Engineer: The target is an HNH domain-containing protein from Clostridia: MKQRDKERYRIYDQNARDQKSKTFYDSREWQLTRSDILSVCGIDVYVYMTEGVILAADTVHHIIPLKEAWDKRCDKQNLMPLHHDTHSKIEQMYKKERPVMEKKLAKMLVDFYTQTGGAV

The starting antibody Fv, numbered sequentially along each chain, is: VH: EVQLVQSGAEVKKPGESLKISCKGSGYFFEYQSIGWVRQMPGKGLEWMGDIDIFEDKKTYSEKFKVQVTISADKSISTAYLQWSSLKASDTAMYYCARSSEEVLGGDTGAFAYWGQGTLVTVSS VL: DIVMTQTPLSLSVTPGQPASISCRSSQSVVDSDGDTLLHWYLQKPGQSPQLLIYKVSNRLSGVPDRFSGSGSGTDFTLKISRVEAEDVGVYYCSQSLNGLITFGQGTKVEIK

Predicted starting complex, target first:
């Protein structure tokens, strides 16, 4: 296989996965899931657990990204409510230490629901 | 509110062991690091090290890494600073401290919260 | 180790007059994100240290606006525009680059 053919395949495969994610985020399935998560828990879980501060959530973060675990795309245990500023900071932490952050956020979300039942 | 409450003052003799504590409340203890700072009588502040409690990862100042042990017990929201054999030169005030990403707009390593201090006196 | 050097080490100020404290780092304290990790603390007599300013110039909430921080490179300054009695204590600069923290020697500020 020529090097050019390997490069074209890699670009095509990446573009297909990107479009699948974009289609999902535009989907009714996601819109209903996101709305349900935020209606049950309207606060930023990360800030609450790390700082003890109640901050309104306006986004839902996939702890394990869609590209890594498509089957968890609507799994409540994989969906963390956040303020958009927190979400941006977490994305930067993912760039540096993704496996640690995925493990930490997953445990944090479980601890939050165990302690509070999803509402504070 | 975030609070760090330290164990009480200690009077010890050289060669004795000691473990002092710092209990955190007002947040979920596992999800924030705890640092330790020494202040010898009449002297300035010296960072000794910290612990990332979620990872159980310790970072020590080179000066202190063989002199003390930093640990935590997350089940009781408590961090520890420990000596196996105290020296008179360990006489100091010891503070625990914590950063804050929310208060400081990110991970700055600046200490936004401080314990009240534990005075350790080591004299023969 | 990054050495933090403060000048002066002691300062006696007439109430209402300005004060200026210098802090110099032995090397850059800029992280990979471009943030300058230089901070200022006050320790009032008999109290724990308290954070005043983080990342050179950002005042912590509740810190009076008479406190200001500035600087670039390795030279940093804390200014108090009008010193009040409650400002008495020891001021420390600190750096936190790469999670390794060092403090300056401290500057004792007294009212004359």
């Amino acid at each position: 296989m020529k090097q050019r053919d390997k490069e074209r395949y890699r670009i095509y495969d990446q573009n297909a996965r990107d479009q699948k994610s974009k289609t999902f985020y535009d989907s009714r399935e996601w819109q209903l899931t996101r709305s349900d998560i935020l209606s049950v828990c309207g606060i930023d879980v990360y800030v609450y657990m790390t700082e003890g501060v109640i901050l309104a959530a306006d986004t839902v973060h996939h702890i394990i990204p869609l590209k890594e675990a498509w089957d968890k795309r609507c799994d409540k245990q994989n969906l963390m409510p956040l303020h958009h500023d927190t979400h941006s900071k977490i994305e930067q932490m993912y760039k540096k230490e993704r496996p640690v952050m995925e493990k930490k956020l997953a445990k944090m979300l479980v601890d939050f629901y165990t302690q509070t039942g999803g509402a504070v | 509110e975030v609070q760090l409450v330290q164990s009480g003052a200690e009077v010890k003799k050289p060669g004795e062991s000691l473990k002092i504590s710092c209990k955190g409340s007002g947040y979920f203890f596992e999800y924030q690091s705890i640092g330790w700072v020494r202040q010898m009588p009449g002297k300035g502040l010296e960072w000794m090290g910290d612990i990332d409690i979620f990872e159980d990862k310790k970072t020590y100042s080179e000066k202190f890494k063989v002199q003390v042990t930093i640990s935590a017990d997350k089940s009781i929201s408590t961090a520890y600073l420990q000596w196996s054999s105290l020296k008179a030169s360990d006489t100091a005030m010891y503070y625990c401290a914590r950063s804050s990403e929310e208060v400081l707009g990110g991970d700055t390593g600046a200490f936004a919260y401080w314990g009240q201090g534990t005075l350790v006196t080591v004299s023969s | 180790d990054i050495v933090m050097t403060q000048t002066p080490l002691s300062l006696s100020v007439t109430p209402g007059q300005p004060a200026s404290i210098s802090c110099r780092s032995s090397q850059s304290v800029v992280d990979s994100d471009g943030d300058t990790l230089l901070h200022w603390y006050l320790q009032k007599p008999g109290q724990s240290p308290q954070l005043l300013i983080y990342k050179v110039s950002n005042r912590l909430s509740g810190v009076p606006d008479r406190f200001s921080g500035s600087g670039s490179g390795t030279d940093f300054t804390l200014k108090i525009s009008r010193v009040e009695a409650e400002d008495v204590g020891v001021y420390y600069c600190s750096q936190s680059l790469n999670g390794l923290i060092t403090f300056g020697q401290g500057t004792k500020v007294e009212i004359k």

Analyst: All structures and outcomes here are computed predictions, not experimental measurements.

Engineer: What does heavy E55F do?

Analyst: It is expected to reduce affinity sharply. Heavy Glu55 rests against target Val100, but with phenylalanine the antibody has no reliable placement. A hydrophobic neighbor apparently does not guarantee that a ring will fit. The starting design remains the incumbent.

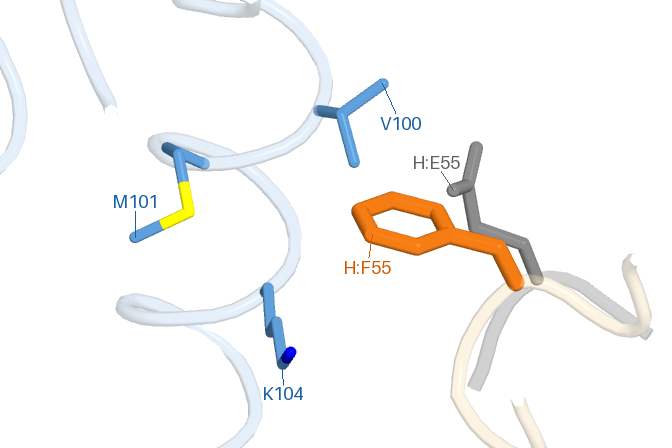
Heavy E55F overlaid on the incumbent's pose, with the old side chain gray, the new one orange, and target Val100, Met101 and Lys104 blue. Only one of the repeated predictions is pictured each time, with dashes for its possible hydrogen bonds; a bond that most other predictions lack is treated as absent in the text.

Engineer: And heavy F54E?

Analyst: This mutant is expected to be a much weaker binder. Heavy Phe54 lies against target Lys103, Lys104 and Lys107. Glutamate might seem a natural partner for them, yet no convincing complex emerges. The ring probably uses the lysines' hydrocarbon stems as a nonpolar surface.

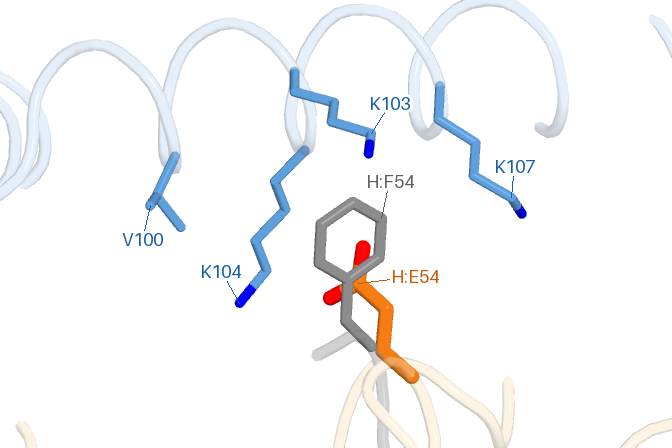
Heavy F54E beside target Val100, Lys103, Lys104 and Lys107.

Engineer: How does heavy Y31H fare?

Analyst: It is predicted to impair binding severely. Heavy Tyr31 nestles among target Met49, Thr50, Lys104 and Met108, hydrogen bonding to Asp111 and the Met108 backbone. Histidine leaves the pose uncertain, perhaps because it cannot reach as far.

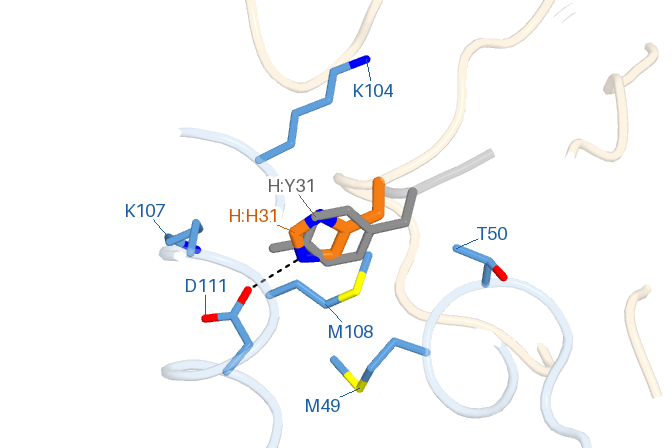
Heavy Y31H among target Met49, Thr50, Lys104, Met108 and Asp111.

Engineer: What about heavy F28I?

Analyst: That is expected to reduce affinity. Heavy Phe28 touches target Tyr48, Met49 and Gln115, and shares a backbone hydrogen bond with Met49. Isoleucine retains only the packing against Met49, and heavy Gln32 stops leaning on target Thr50. A flat ring seems to cover this patch better than a branched chain.

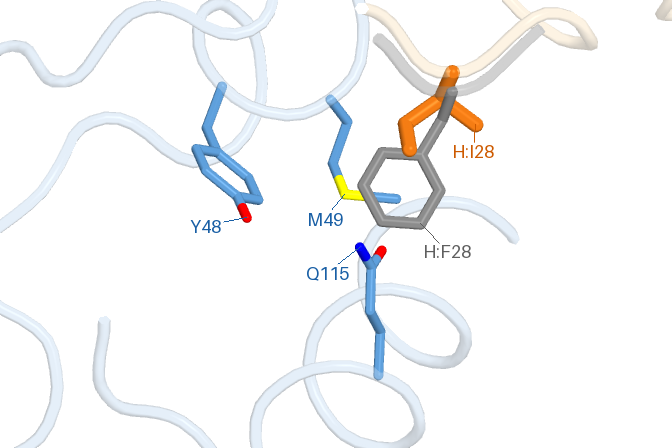
Heavy F28I with target Tyr48, Met49 and Gln115.

Engineer: What happens with heavy F54Q?

Analyst: A far weaker binder is expected. Glutamine only grazes target Lys104 and Lys107, where the ring sits snugly, and heavy Glu55 loses target Val100. A new hydrogen bond from heavy Tyr113 to target Glu51 apparently cannot compensate.

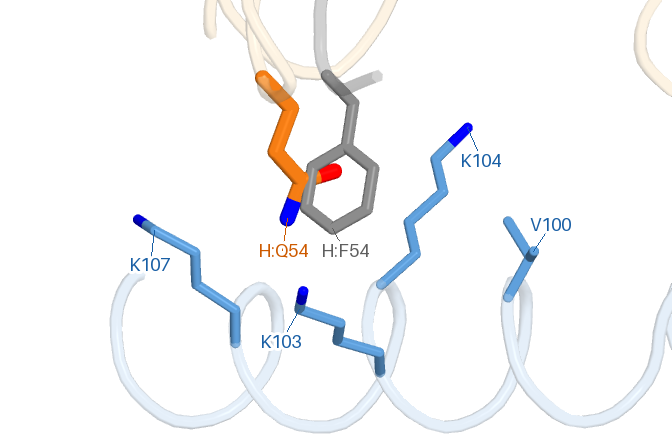
Heavy F54Q near target Val100, Lys103, Lys104 and Lys107.

Engineer: And heavy Y31Q?

Analyst: This mutation is expected to reduce affinity greatly, and it yields no dependable pose. Glutamine can form hydrogen bonds, but presumably cannot reproduce tyrosine's combination of broad packing and a hydroxyl within reach of target Asp111.

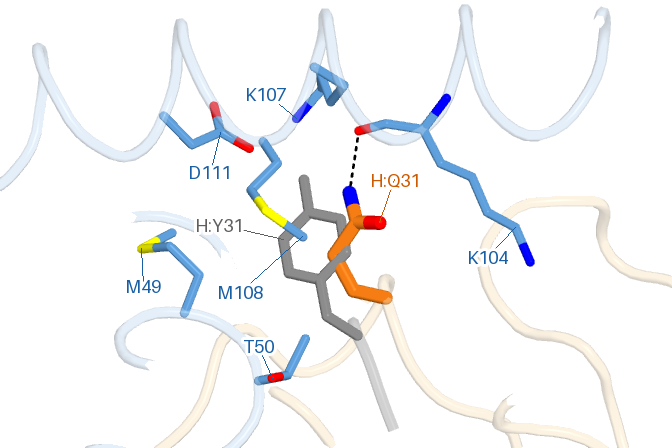
Heavy Y31Q among target Met49, Thr50, Lys104, Met108 and Asp111.

Engineer: How about heavy E30D?

Analyst: It is predicted to impair binding. Heavy Glu30 lies along target Lys107 and forms a salt bridge with it, despite the like charge of target Asp111 nearby. Aspartate holds no lasting contact, which suggests that the charge needs glutamate's extra length.

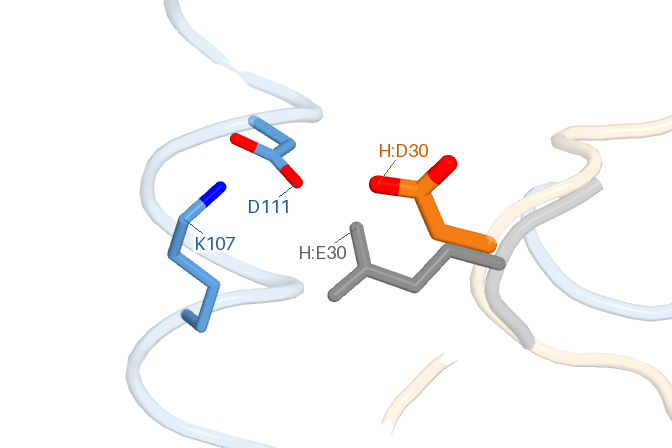
Heavy E30D beside target Lys107 and Asp111.

Engineer: What does heavy E30Y give?

Analyst: The mutant is expected to be a much weaker binder. Tyrosine removes the charge that pairs with target Lys107, and the binding arrangement becomes uncertain. Its bulk may add to the cost.

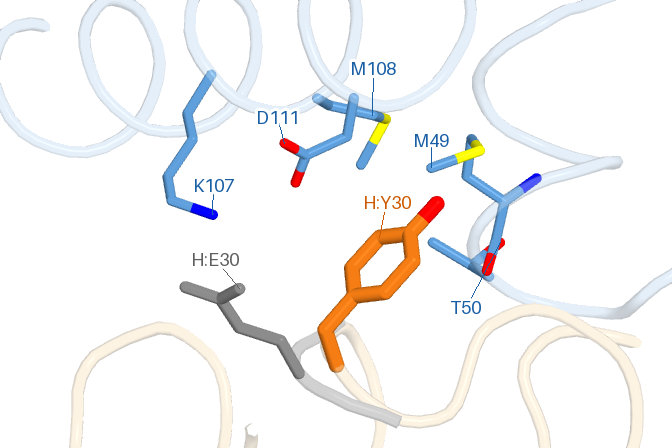
Heavy E30Y overlaid on the incumbent's pose, near target Met49, Lys107, Met108 and Asp111.

Engineer: And heavy F54M?

Analyst: It is predicted to impair binding heavily. Methionine is hydrophobic, yet it gives no trustworthy fit against the target's lysines. Taken with the glutamate and glutamine mutants, this suggests that the ring's shape matters as well as its nonpolar character.

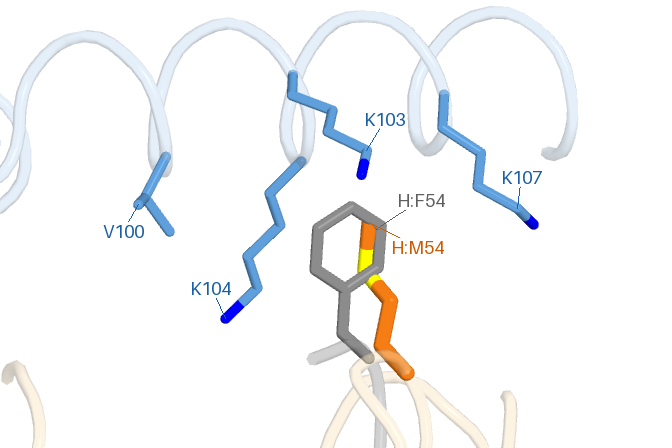
Heavy F54M beside target Val100, Lys103, Lys104 and Lys107.

Engineer: What comes of heavy Y31V?

Analyst: Affinity is expected to be sharply reduced, with no clear bound pose. Valine lacks both the ring that meets target Met49 and Met108 and the hydroxyl, so it probably supplies little of what tyrosine does.

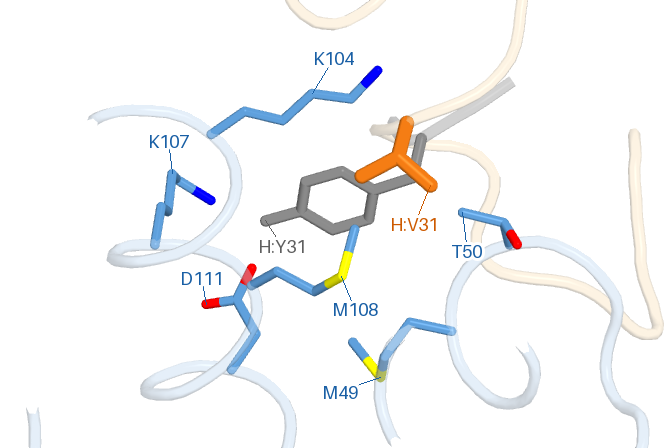
Heavy Y31V overlaid on the incumbent's pose, among target Met49, Thr50, Lys104, Met108 and Asp111.

Engineer: How does heavy R98L compare?

Analyst: It is expected to be a far weaker binder. Heavy Arg98 forms a salt bridge with target Glu51, which leucine cannot do, and the mutant has no well-defined placement. That charge pair may anchor the base of CDR-H3.

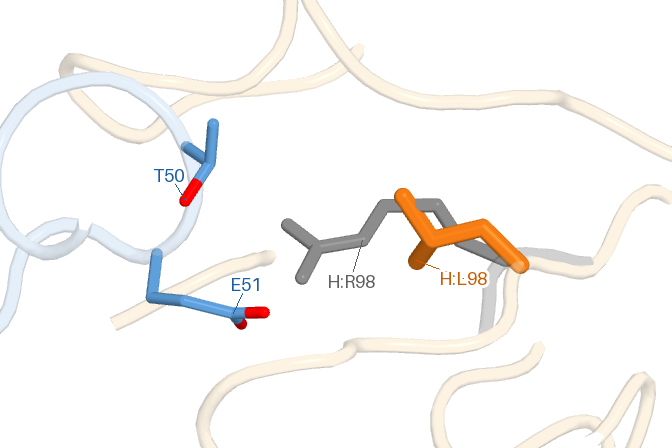
Heavy R98L overlaid on the incumbent's pose, beside target Thr50 and Glu51.

Engineer: What about heavy Y27G?

Analyst: This is expected to reduce affinity, so the starting design is still the incumbent. Heavy Tyr27 presses against target Glu51, whereas glycine merely brushes Tyr48, Met49, Glu51 and Gly52. Heavy Gln32 also loses its packing against target Thr50, possibly because the loop loosens.

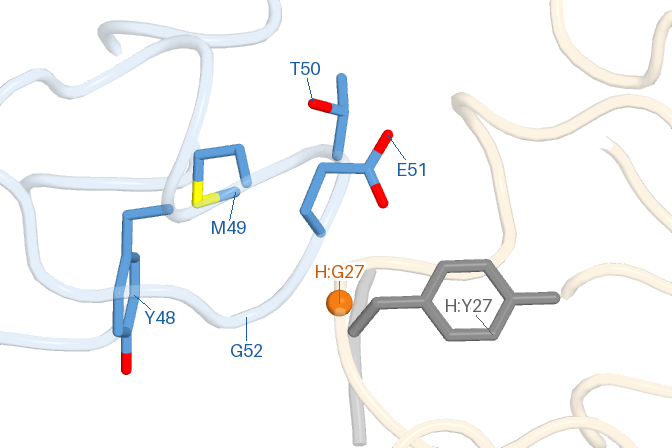
Heavy Y27G with target Tyr48, Met49, Thr50, Glu51 and Gly52.

Engineer: And heavy E101W?

Analyst: It is predicted to improve binding, and this mutant becomes the incumbent. Heavy Glu101 hydrogen bonds to target Tyr46 and, through its backbone, to Glu51. Tryptophan gives up the first bond, keeps the second and spreads across target Tyr46, Val47, Glu51, Thr86 and Lys89. The added buried surface likely outweighs the lost bond.

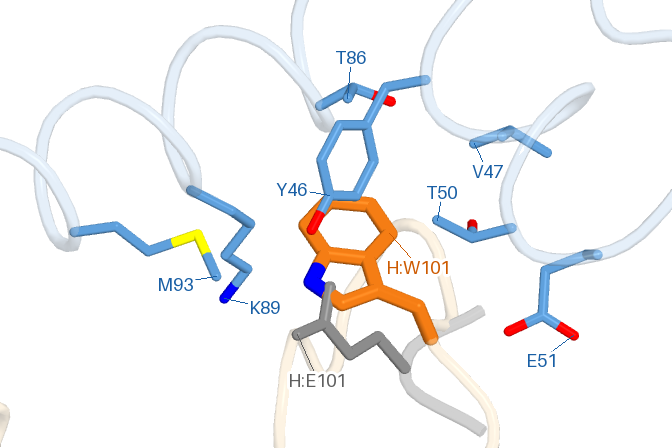
Heavy E101W among target Tyr46, Val47, Glu51, Thr86 and Lys89.

Engineer: What does heavy E102L do on that background?

Analyst: It is expected to enhance affinity and is carried forward too. With heavy Trp101 present, heavy Glu102 only skims target Glu51. Leucine settles against target Val47, Glu51 and Val53, with a backbone hydrogen bond to Glu51. A nonpolar side chain plausibly suits the valines and removes an acid from beside another acid. The gain comes despite heavy Lys74 now lying near the like-charged target Lys107.

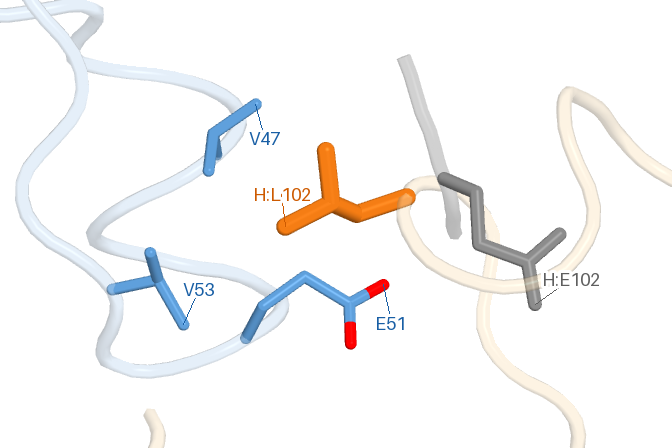
Heavy E102L beside target Val47, Glu51 and Val53.

Engineer: Which design is best overall?

Analyst: Heavy E101W/E102L is expected to be a much stronger binder than the start, and its interface is predicted with confidence: VH: EVQLVQSGAEVKKPGESLKISCKGSGYFFEYQSIGWVRQMPGKGLEWMGDIDIFEDKKTYSEKFKVQVTISADKSISTAYLQWSSLKASDTAMYYCARSSWLVLGGDTGAFAYWGQGTLVTVSS VL: DIVMTQTPLSLSVTPGQPASISCRSSQSVVDSDGDTLLHWYLQKPGQSPQLLIYKVSNRLSGVPDRFSGSGSGTDFTLKISRVEAEDVGVYYCSQSLNGLITFGQGTKVEIK

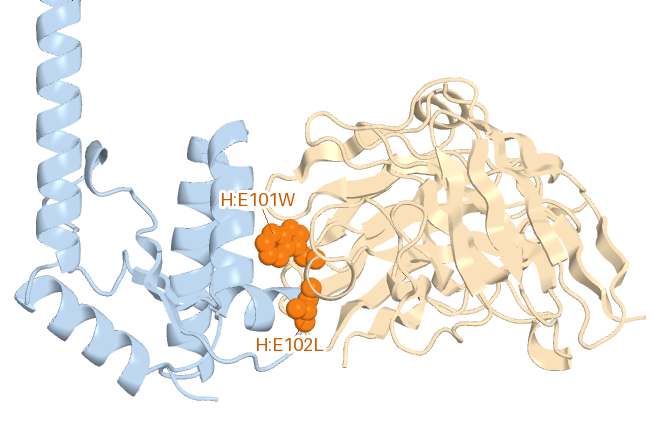
The final complex, with the target pale blue, the binder pale orange and heavy E101W/E102L as orange spheres.

Engineer: What does this target want from a binder?

Analyst: The predictions favor aromatic rings at heavy Phe28, Tyr31 and Phe54, covering target Met49, Met108 and the lysines at 103, 104 and 107, with Tyr31 also hydrogen bonding to target Asp111. They favor surrounding target Glu51 with heavy Tyr27, the positive charge of heavy Arg98, and hydrogen bonds from heavy Ser100 and the CDR-H3 backbone. Heavy 101 does well with a large aromatic over target Tyr46, Thr86 and Lys89, and heavy 102 with an aliphatic chain against target Val47 and Val53.

Heavy 30 is best served by an acid long enough to reach target Lys107. Light Asp33 also pairs with target Lys96, though no mutant tests it. The predictions argue against replacing the interface rings with smaller or more flexible side chains, breaking the heavy-chain salt bridges, putting phenylalanine at heavy 55, or adding an acid at heavy 54 simply because lysines lie nearby.